# Holding a two-faced patch: an antibody against an archaeal UPF0146 protein

Some binding sites ask for one kind of chemistry. This one asks for several at once. The target is UPF0146 protein HA275_00930 from a Halobacteriales archaeon, and the chosen site puts acidic side chains on one side, basic ones on another, and greasy residues in between. A binder has to match each charge with its opposite and still fill the oily gaps. The binder here is an antibody Fv, with a heavy chain (HC) and a light chain (LC).

Target sequence: MHSDSTTSLLSILRPFKRLVEVGIGSRFDVAHSLSENRIIVATDIHQCNPPDGVQFVLDDICDPLLDLYSKADIIYALNLPPELHQPTLNVALQVKSKFLFTTLGNDFPEIPVRIETTPGETIYWALE

Starting binder, heavy then light chain: VH: EVQLVESGGVVVQPGGSLRLSCAASGFTLKFFRMSWVRQAPGKGLEWVSLIFSSRPRTYYADSVKGRFTISRDNSKNSLYLQMSSLRAEDTALYYCASDPPFYKPNDEYNKNVWGKGTTVTVSS VL: DIQMTQSPSSLSASVGDRVTITCQASQVISLLLNWYQQKPGKAPKLLIYDADDLFTGVPSRFSGSGSGTDFTFTISSLQPEDIATYYCQQNFNLAWTFGPGTKVDIK

Backbone model:
């Protein structure tokens, strides 16, 4: 079964057909669960090996391959480092995607957001 | 009047080199991920190579890796395929094509364009 | 590489029949499966992308379904102009793979 964090994220993200996860790192459970009936692209500056069904592409959000994002209904990022808040927002604006993220620890959003509190996560909506 | 027109296909000897061109008209090529796809006589479709729109990141089929190079020149609205070390099994009609879209509905850039192809024959 | 298979390799049907073609991927590819029509002497045309999305201008008798590894393409009522070879194509990895094609003829 999923943690409270995963359950909360899935309930929010399941309505979207085309999703891009920025900075997937080593946490694959959200993208993997979404991939069964959805198109999930996962990006990171480091090579990652998510399960089959998640399309991984090496990419730096600060110098992006924009066509990876141009099809997204939503861009999302989990534990997004503060220095990447604005660069990711810039990409989402350019491709007209929704954008939400979570932060690690006590990191604070560096861009304007609406806060959504769930049992497992604090969700920062940057573009609705 | 959206078009892709391939050119440069000829008869060439094994081991030879050849450069194919693909000129786009009616749309701006630089915004599209582009591929070369080939079809041997009487056979199915075989993807050859892909180049991204925003940077020259490229991908190749295993059968052509190391022998073929895809490139684009956005100032000429053109795509290219440089082929070397040609083999008999490279004989085919070569198409250039935009990647299948999965853009949001009604996006004005939601296009899938194929050329008519140019024939490469590798024969002694 | 991701291998694609199609079934059947060919079929004949009458005008008005429902036609079904299946496609299998050698690994999970989510919804990243497209369907093309190719008429003799012509370039392929995209019909369906992302498993079930109808491309602009394509008649509604064409449809697609499936996810993961198993995909289906359907012509709800076959028309004379639908004589063609139909290909599935994955673009899950950035090295596309086409299925071997299904030739559709009218009886």
């Amino acid at each position: 079964m999923h943690s409270d964090s995963t359950t909360s994220l899935l309930s929010i993200l399941r309505p979207f057909k085309r999703l891009v996860e920025v900075g997937i790192g080593s946490r694959f459970d959200v993208a993997h669960s979404l991939s069964e009936n959805r198109i999930i692209v996962a990006t990171d500056i480091h090579q990652c090996n998510p399960p089959d069904g998640v399309q991984f592409v090496l990419d730096d959000i600060c110098d992006p391959l924009l066509d990876l994002y141009s099809k997204a209904d939503i861009i999302y990022a989990l534990n997004l480092p503060p220095e990447l808040h604005q660069p990711t927002l810039n990409v989402a604006l350019q491709v007209k995607s929704k954008f939400l993220f979570t932060t690690l620890g006590n990191d604070f959003p560096e861009i304007p957001v609406r806060i959504e509190t769930t049992p497992g996560e604090t969700i920062y909506w940057a573009l609705e | 009047e959206v078009q892709l027109v391939e050119s440069g296909g000829v008869v060439v000897q094994p081991g030879g080199s050849l450069r194919l061109s693909c000129a786009a008209s009616g749309f701006t090529l630089k915004f599209f991920r582009m591929s070369w796809v080939r079809q041997a006589p009487g056979k199915g479709l075989e993807w050859v190579s892909l180049i991204f729109s925003s940077r020259p990141r490229t991908y190749y089929a295993d059968s052509v890796k190391g022998r073929f190079t895809i490139s684009r020149d956005n100032s000429k609205n053109s795509l290219y395929l440089q082929m070397s070390s040609l083999r008999a099994e490279d004989t085919a009609l070569y198409y250039c094509a935009s990647d299948p879209p999965f853009y949001k509905p009604n996006d004005e850039y939601n296009k899938n364009v194929w050329g008519k192809g140019t024939t490469v024959t590798v024969s002694s | 590489d991701i291998q694609m298979t199609q079934s059947p390799s060919s079929l004949s049907a009458s005008v008005g029949d429902r036609v079904t073609i299946t496609c299998q991927a050698s690994q999970v590819i989510s919804l990243l499966l497209n369907w093309y029509q190719q008429k003799p002497g012509k370039a392929p045309k995209l019909l369906i992308y992302d498993a079930d999305d109808l491309f602009t201008g394509v008649p509604s008798r064409f449809s697609g379904s499936g996810s993961g590894t198993d995909f289906t393409f359907t012509i709800s009522s076959l028309q004379p102009e639908d004589i063609a070879t139909y290909y599935c194509q994955q673009n899950f990895n950035l090295a596309w793979t086409f299925g071997p094609g299904t030739k559709v003829d009218i009886k």

Residues are numbered sequentially along each chain, not by an antibody scheme. On the target, Asp59, Asp63 and Asp67 form the acidic side, facing mostly HC. Lys17 and Arg18 form a basic side, facing LC, with Ile39 close by. Nothing here was tested in the lab: the structures and the effects on binding are all computed predictions. Each round is compared with the incumbent, the best design so far.

## HC Arg55Met / HC Lys104Tyr / LC Val28Asn

In the starting design, HC Arg55 forms salt bridges with target Asp59 and Asp63 and lies against Leu65. The HC Lys104 side chain hydrogen-bonds to the backbone of Ala72 and Val95, while LC Val28 packs against Gly53. Consider the three mutations together, which are predicted to worsen binding greatly. The incumbent stays. The model no longer settles on a trustworthy arrangement, so there are no new contacts to read. Met55 has no charge to offer the aspartates, which probably hurts, but the three effects can't be separated.

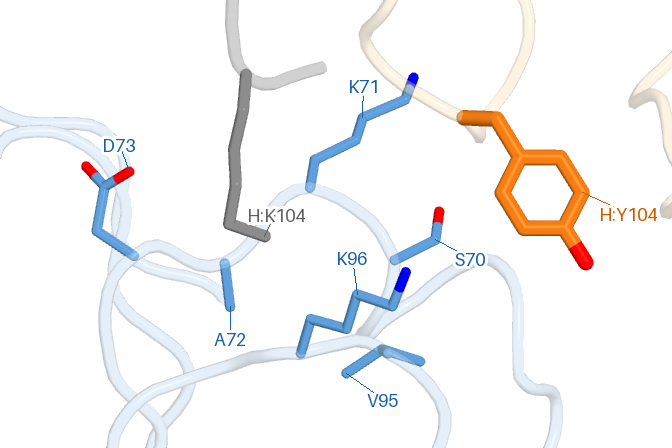
HC Lys104Tyr, old side chain gray and new one orange, laid onto the earlier design's pose near target residues Lys71, Ala72 and Val95 in blue. Each close-up shows one of several predicted models, with close polar atoms joined by dashes; a bond that most other predictions lack is treated as absent in the text.

## HC Arg33Met

HC Arg33, in the first heavy-chain loop, makes a salt bridge with target Asp67. The model says Arg33Met leaves the predicted interface about as strong as before, and the incumbent stays. Met33 packs on Asp67 and hydrogen-bonds to it through its own backbone, while HC Tyr103 loses its contact with Ser70. The new contacts may roughly make up for the lost charge pair.

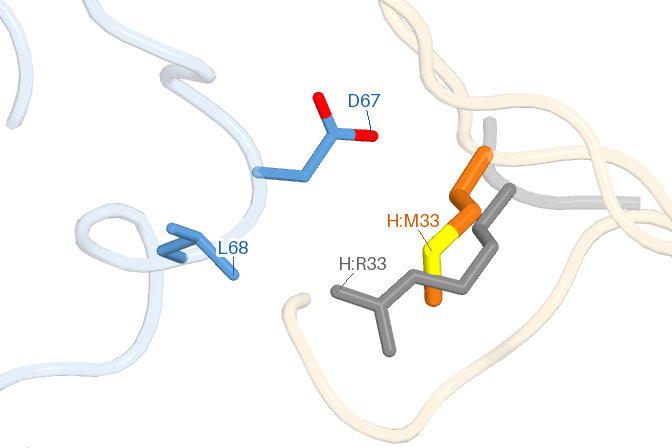
HC Arg33Met beside target residues Asp67 and Leu68.

## LC Leu32Asn

LC Leu32, in the first light-chain loop, packs on target Ile39. Consider Leu32Asn. Relative to the incumbent, the predicted affinity is raised by a large margin, and this design becomes the new incumbent. Asn32 still packs on Ile39. Elsewhere, the HC Ser54 side chain gains a hydrogen bond to Asp67, LC Ser30 switches its bond from the backbone of Arg38 to that of Gly53, and HC Phe102 leaves Lys71. These modest shifts don't fully explain so large a gain.

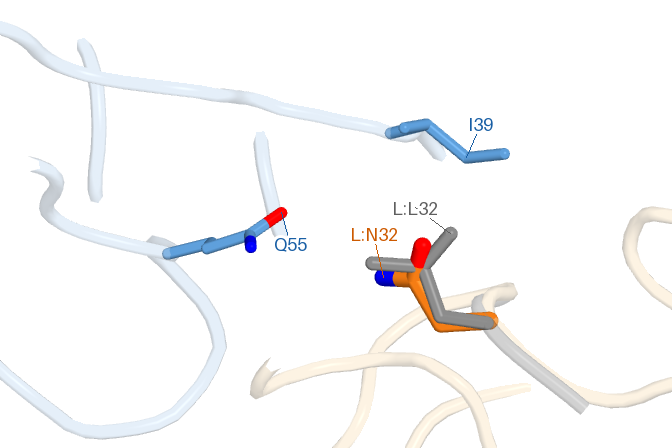
LC Leu32Asn beside target residues Ile39 and Gln55.

## HC Arg55Ile / HC Phe102Arg / LC Val28Asp

In the incumbent, HC Arg55 pairs with target Asp63 and packs on Leu65. HC Phe102 lies against Asp67 and hydrogen-bonds to Ser70 through its backbone. LC Val28 only grazes Asp52 and Gly53. In this triple variant, the binder's predicted hold on the target is much weaker, and the incumbent stays. The predicted complex is too uncertain to give contacts. Ile55 cannot pair with Asp63, a likely contributor, though its partners may matter as much.

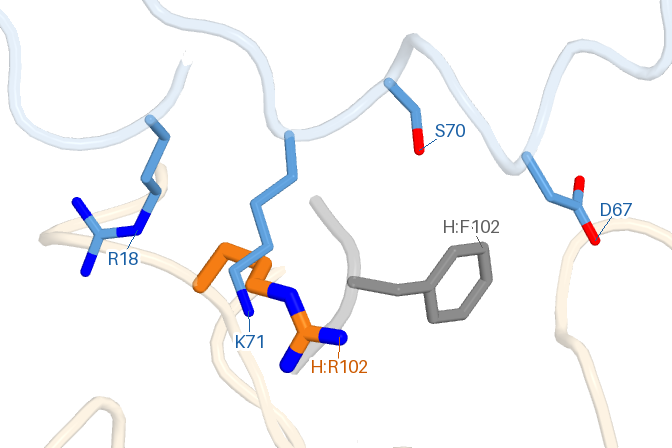
HC Phe102Arg, laid onto the earlier design's pose, near target residues Arg18, Asp67, Ser70 and Lys71.

## LC Ser30Gly

The LC Ser30 side chain hydrogen-bonds to the backbone of target Ser35 and Gly53. Consider Ser30Gly, which is predicted to improve binding greatly; it becomes the new incumbent. Gly30 makes only light contact with Ser35, Glu36 and Arg38. Around it, though, LC Leu31 and LC Gly68 gain backbone-to-backbone hydrogen bonds with Arg38 and Glu36, and LC Ser67 packs on Asn37. HC Ser54 loses a bond to the backbone of Leu66. The smaller residue may let this part of LC sit closer.

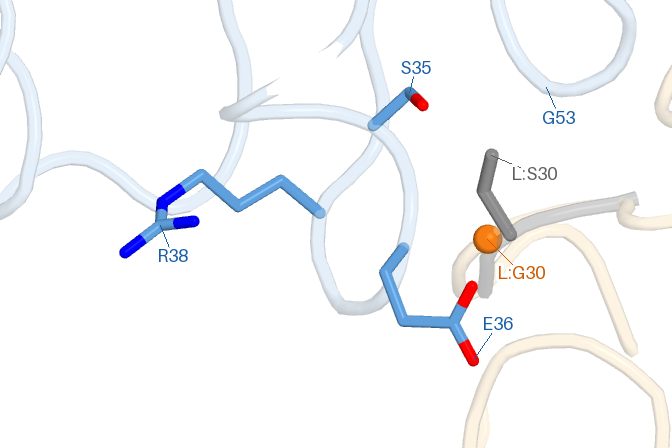
LC Ser30Gly beside target residues Ser35, Glu36, Arg38 and Gly53.

## LC Gly30Glu / LC Asp50Leu / LC Phe92Trp

LC Gly30 makes its light contacts with target Ser35, Glu36 and Arg38. LC Asp50 forms salt bridges with Arg18 and Lys71 and packs on Ile39. LC Phe92 covers Gly53, Val54 and Gln55. The model says this trio greatly weakens the interface, so the incumbent stays. No dependable pose emerges. Leu50 gives up the negative charge that faced two basic residues, a plausible part of the loss, but the mutations were not tried separately.

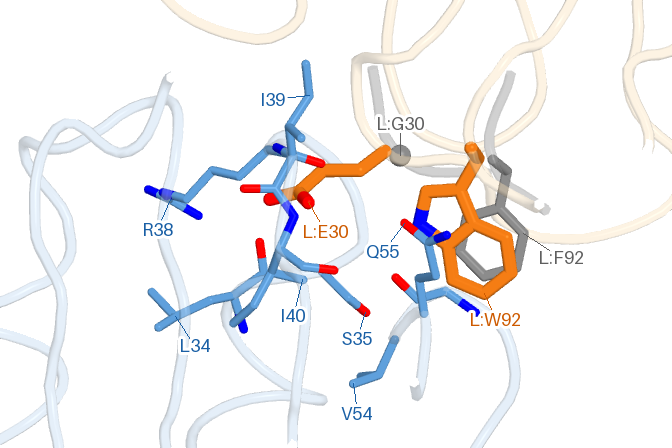
LC Phe92Trp and LC Gly30Glu, laid onto the earlier design's pose, near target residues Arg38, Ile39, Gly53 and Gln55.

## HC Ser53Gly

HC Ser53, in the second heavy-chain loop, holds target Asp67 with both its backbone and its side chain. Consider Ser53Gly. Relative to the incumbent, the predicted affinity is lowered, and the incumbent stays. Gly53 merely brushes Asp67, and neighboring HC Ser54 loses its backbone bond there too; HC Lys104 gains packing on Lys96. Glycine has no side chain to hydrogen-bond with Asp67, which probably accounts for some of the loss.

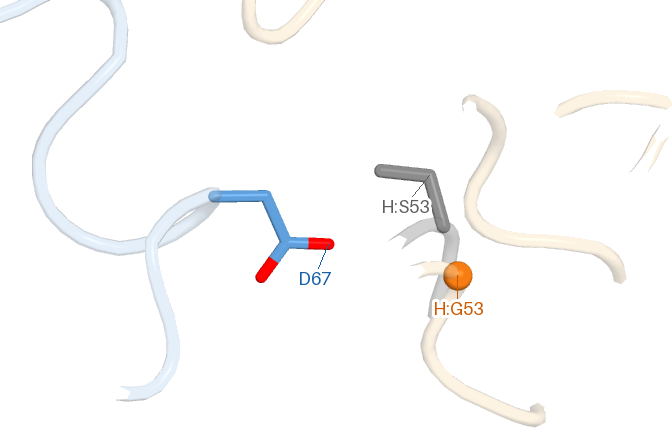
HC Ser53Gly beside target residue Asp67.

## LC Asn32Ser

LC Asn32 packs on target Ile39. In the Asn32Ser variant, the binder's predicted hold is weaker, and the incumbent keeps its place. Ser32 makes only slight contact with Ile39, although HC Ser54 regains a bond to the backbone of Leu66. Serine is smaller, so it probably covers Ile39 less well.

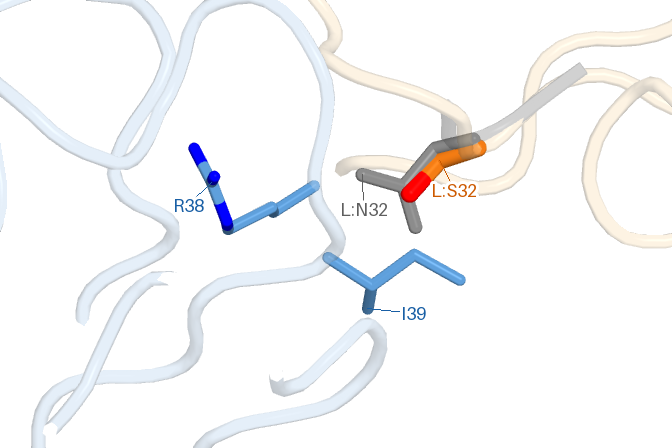
LC Asn32Ser beside target residues Arg38 and Ile39.

## HC Lys104Arg

HC Lys104, in the third heavy-chain loop, packs on target Lys71, and its side chain hydrogen-bonds to the backbone of Ala72, Val95 and Lys96. Consider Lys104Arg, which is predicted to worsen binding; the incumbent stays. Arg104 finds no lasting contact. HC Phe102 drops its backbone bonds to Ser70 and Lys71, and HC Tyr103 moves from Ser70 to Arg18. Since the charge is the same, arginine's different size and shape are the likelier problem.

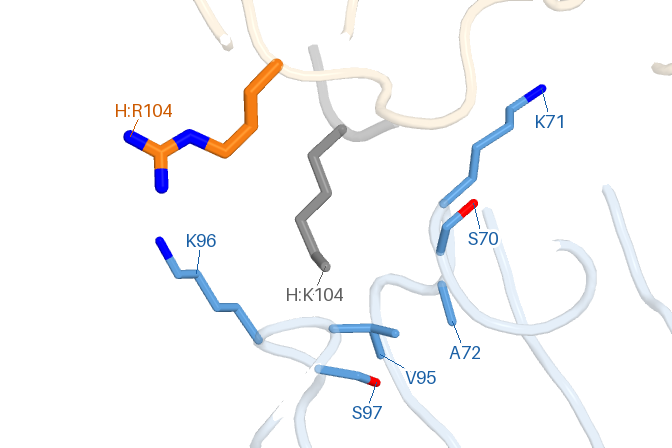
HC Lys104Arg beside target residues Lys71, Ala72, Val95 and Lys96.

## LC Asn93Phe

LC Asn93, in the third light-chain loop, just reaches target Gln55. The model says Asn93Phe leaves the predicted interface about as strong as it was, and the incumbent stays. Phe93 touches Gln55 just as lightly. LC Val28 now packs on Glu36, and HC Ser54 bonds to the backbone of Leu66. With so little contact before or after, a small effect is unsurprising.

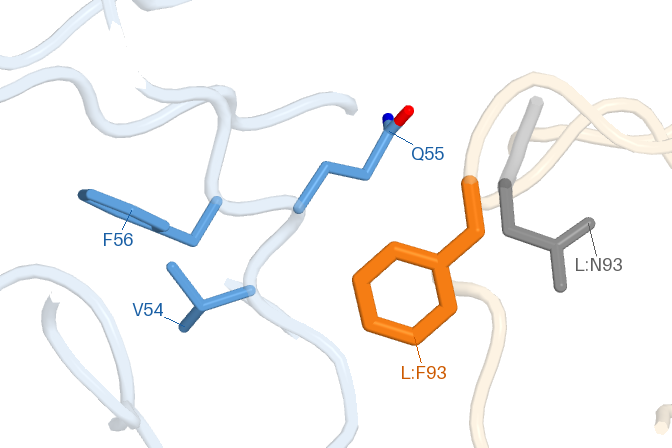
LC Asn93Phe beside target residues Val54, Gln55 and Phe56.

## HC Arg57Tyr / LC Asn32Asp / LC Asp53Asn

HC Arg57 packs on target Leu65, LC Asn32 packs on Ile39, and LC Asp53 forms salt bridges with Lys17 and Arg18. Consider all three mutations at once. Relative to the incumbent, the predicted affinity is much lower, and the incumbent stays. The model gives no reliable picture of the complex. Asn53 lacks the charge that paired with Lys17 and Arg18, which may contribute, but nothing here isolates it.

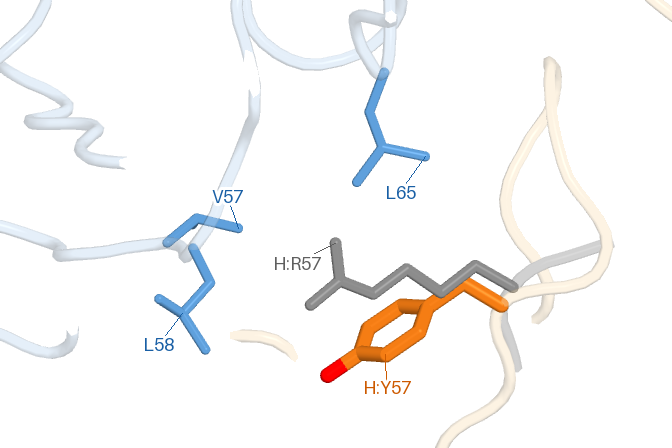
HC Arg57Tyr, laid onto the earlier design's pose, near target residues Val57, Leu58 and Leu65.

## HC Phe102Tyr / HC Tyr103His / LC Gly30Lys

HC Phe102 packs on target Asp67 and makes backbone bonds to Ser70 and Lys71. HC Tyr103 packs on Ser70, and LC Gly30 sits lightly by Ser35, Glu36 and Arg38. In this variant, the binder's predicted hold is much weaker, so the incumbent stays. Again the pose is too doubtful to interpret. Lys30 puts bulk where glycine had fit, one possible cause among three.

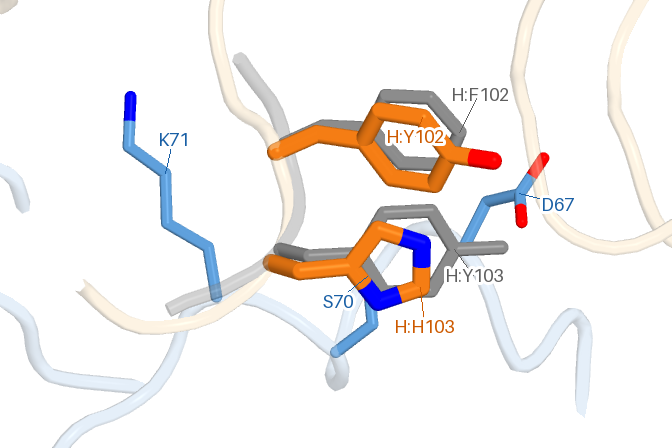
HC Phe102Tyr and HC Tyr103His near target residues Asp67, Ser70 and Lys71.

## HC Arg55Gly / HC Phe102Ile / HC Lys104Tyr

HC Arg55 pairs with target Asp63, bonds to the backbone of Asp63 and Pro64, and packs on Leu65. HC Phe102 and HC Lys104 keep the contacts described above. Consider this trio, which is predicted to worsen binding greatly; the incumbent stays. No credible pose remains. Gly55 removes both the charge and the bulk that met Asp63 and Leu65, a likely but unisolated cause.

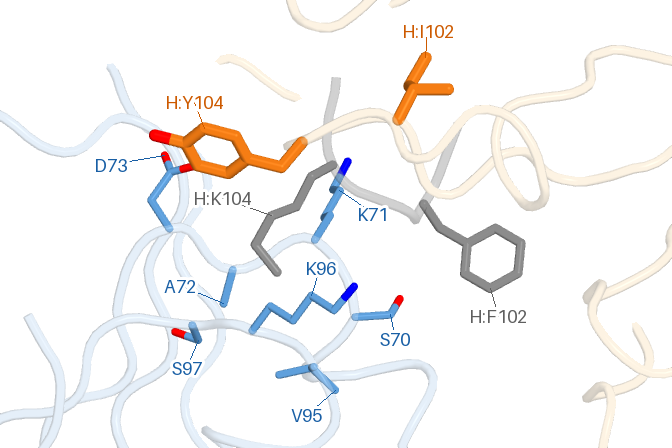
HC Lys104Tyr and HC Phe102Ile, laid onto the earlier design's pose, near target residues Ser70, Lys71, Ala72 and Val95.

## HC Ser53Thr / LC Asn91Asp / LC Leu94Phe

HC Ser53 bonds to target Asp67 through backbone and side chain. LC Asn91 has no steady contact, and LC Leu94 only skims Gln55. The model says this trio strengthens the predicted interface, and it becomes the new incumbent. Thr53 keeps both bonds and adds packing on Asp67. Phe94 packs on Val57 and Leu68, while Asp91 just meets Gln55. LC Asn32 and LC Asn93 gain bonds to Gln55, as LC Phe92 loses its own. Phe94's larger greasy surface plausibly helps, but the gain belongs to the set.

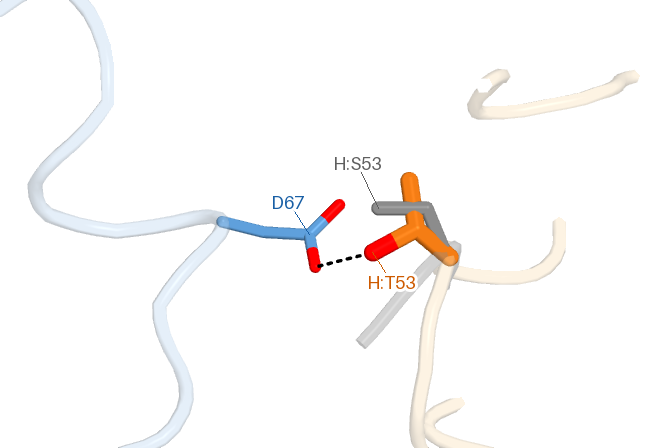
HC Ser53Thr beside target residue Asp67.

## LC Asn32Ile

LC Asn32 now packs on target Ile39 and hydrogen-bonds to Gln55. Consider Asn32Ile. Relative to the incumbent, the predicted affinity is lowered by a large margin, and the incumbent stays. Ile32 packs on both Ile39 and Gln55, but its side chain cannot hydrogen-bond to Gln55, a likely part of the loss. LC Leu31 also loses its backbone bond with Arg38, and LC Asn93 its bond to the backbone of Phe56.

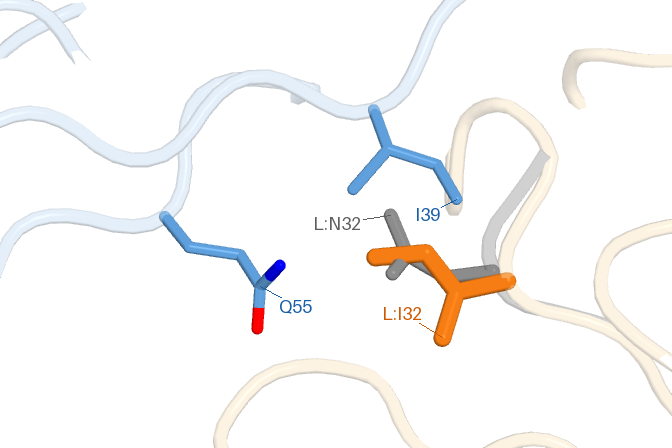
LC Asn32Ile beside target residues Ile39 and Gln55.

## HC Ser54Gly / HC Pro101Val / LC Asn32His

HC Ser54 and HC Pro101 lightly touch target Asp67 and Lys71, while LC Asn32 holds Ile39 and Gln55. In this variant, the binder's predicted hold is much weaker, and the incumbent stays. Gly54 loses contact, Val101 gains a backbone bond to Lys71, and His32 keeps Ile39 but not the Gln55 bond. LC Asn93 also lets go of Gln55, though LC Phe94 now packs there, and HC Lys104 loses its bond to Lys96. Weaker contact around Gln55 may matter, but the shares are unknown.

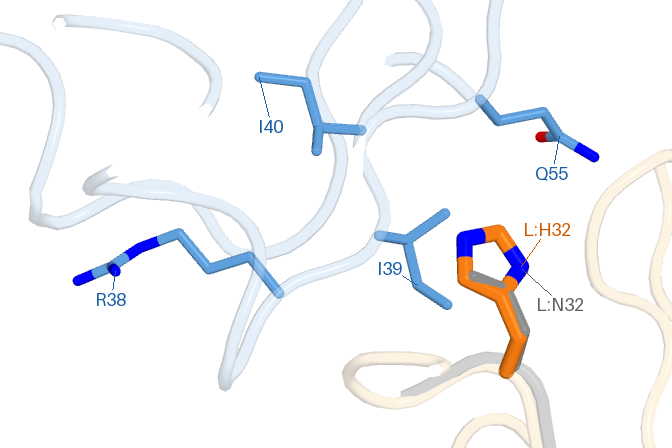
LC Asn32His beside target residues Arg38, Ile39 and Gln55.

## The best design

The best design overall is the one from the HC Ser53Thr / LC Asn91Asp / LC Leu94Phe round, which also carries LC Leu32Asn and LC Ser30Gly. It is predicted to bind far better than the starting design.

Best binder, heavy then light chain: VH: EVQLVESGGVVVQPGGSLRLSCAASGFTLKFFRMSWVRQAPGKGLEWVSLIFTSRPRTYYADSVKGRFTISRDNSKNSLYLQMSSLRAEDTALYYCASDPPFYKPNDEYNKNVWGKGTTVTVSS VL: DIQMTQSPSSLSASVGDRVTITCQASQVIGLNLNWYQQKPGKAPKLLIYDADDLFTGVPSRFSGSGSGTDFTFTISSLQPEDIATYYCQQDFNFAWTFGPGTKVDIK

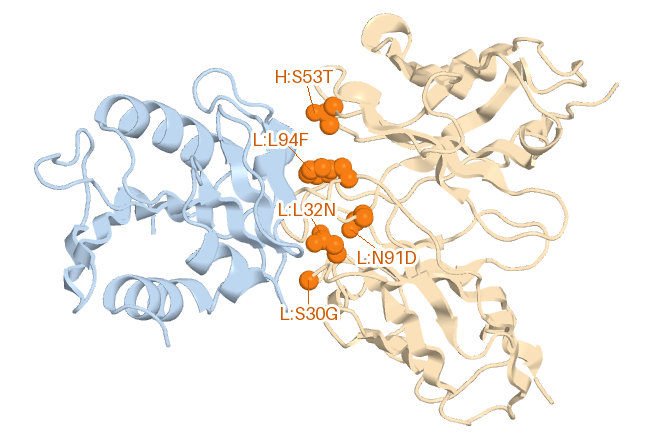
The whole final complex, target pale blue and binder pale orange, with the side chains that differ from the start as orange spheres.

## What this target wants from a binder

On the acidic side, the predictions favor a small hydroxyl residue at HC 53 to hold Asp67: serine beats glycine, and threonine appears in the best design, though it arrived with two other changes. Arginine at HC 55 suits Asp63 and Leu65. Every replacement tried there came with a large predicted loss, but always in company. HC 33 is more forgiving, since methionine did about as well as arginine.

At HC 104, lysine is favored. Even arginine alone is predicted to be worse. Phenylalanine at HC 102 is worth keeping, though its replacements were never tried alone.

On the light chain, position 32 wants asparagine, polar yet able to pack on Ile39. Leucine, serine and isoleucine each fared worse on their own. Position 30 favors glycine over serine, and larger charged residues there appeared only in failing sets. Aspartates at LC 50 and 53 suit the basic side, so removing their charge looks risky, if unproven. An aromatic residue at LC 94 can cover Val57 and Leu68, with its own share of the gain still unknown.

Above all, the predictions favor keeping opposite charges paired, and avoiding greasy swaps where a polar side chain is already doing two jobs.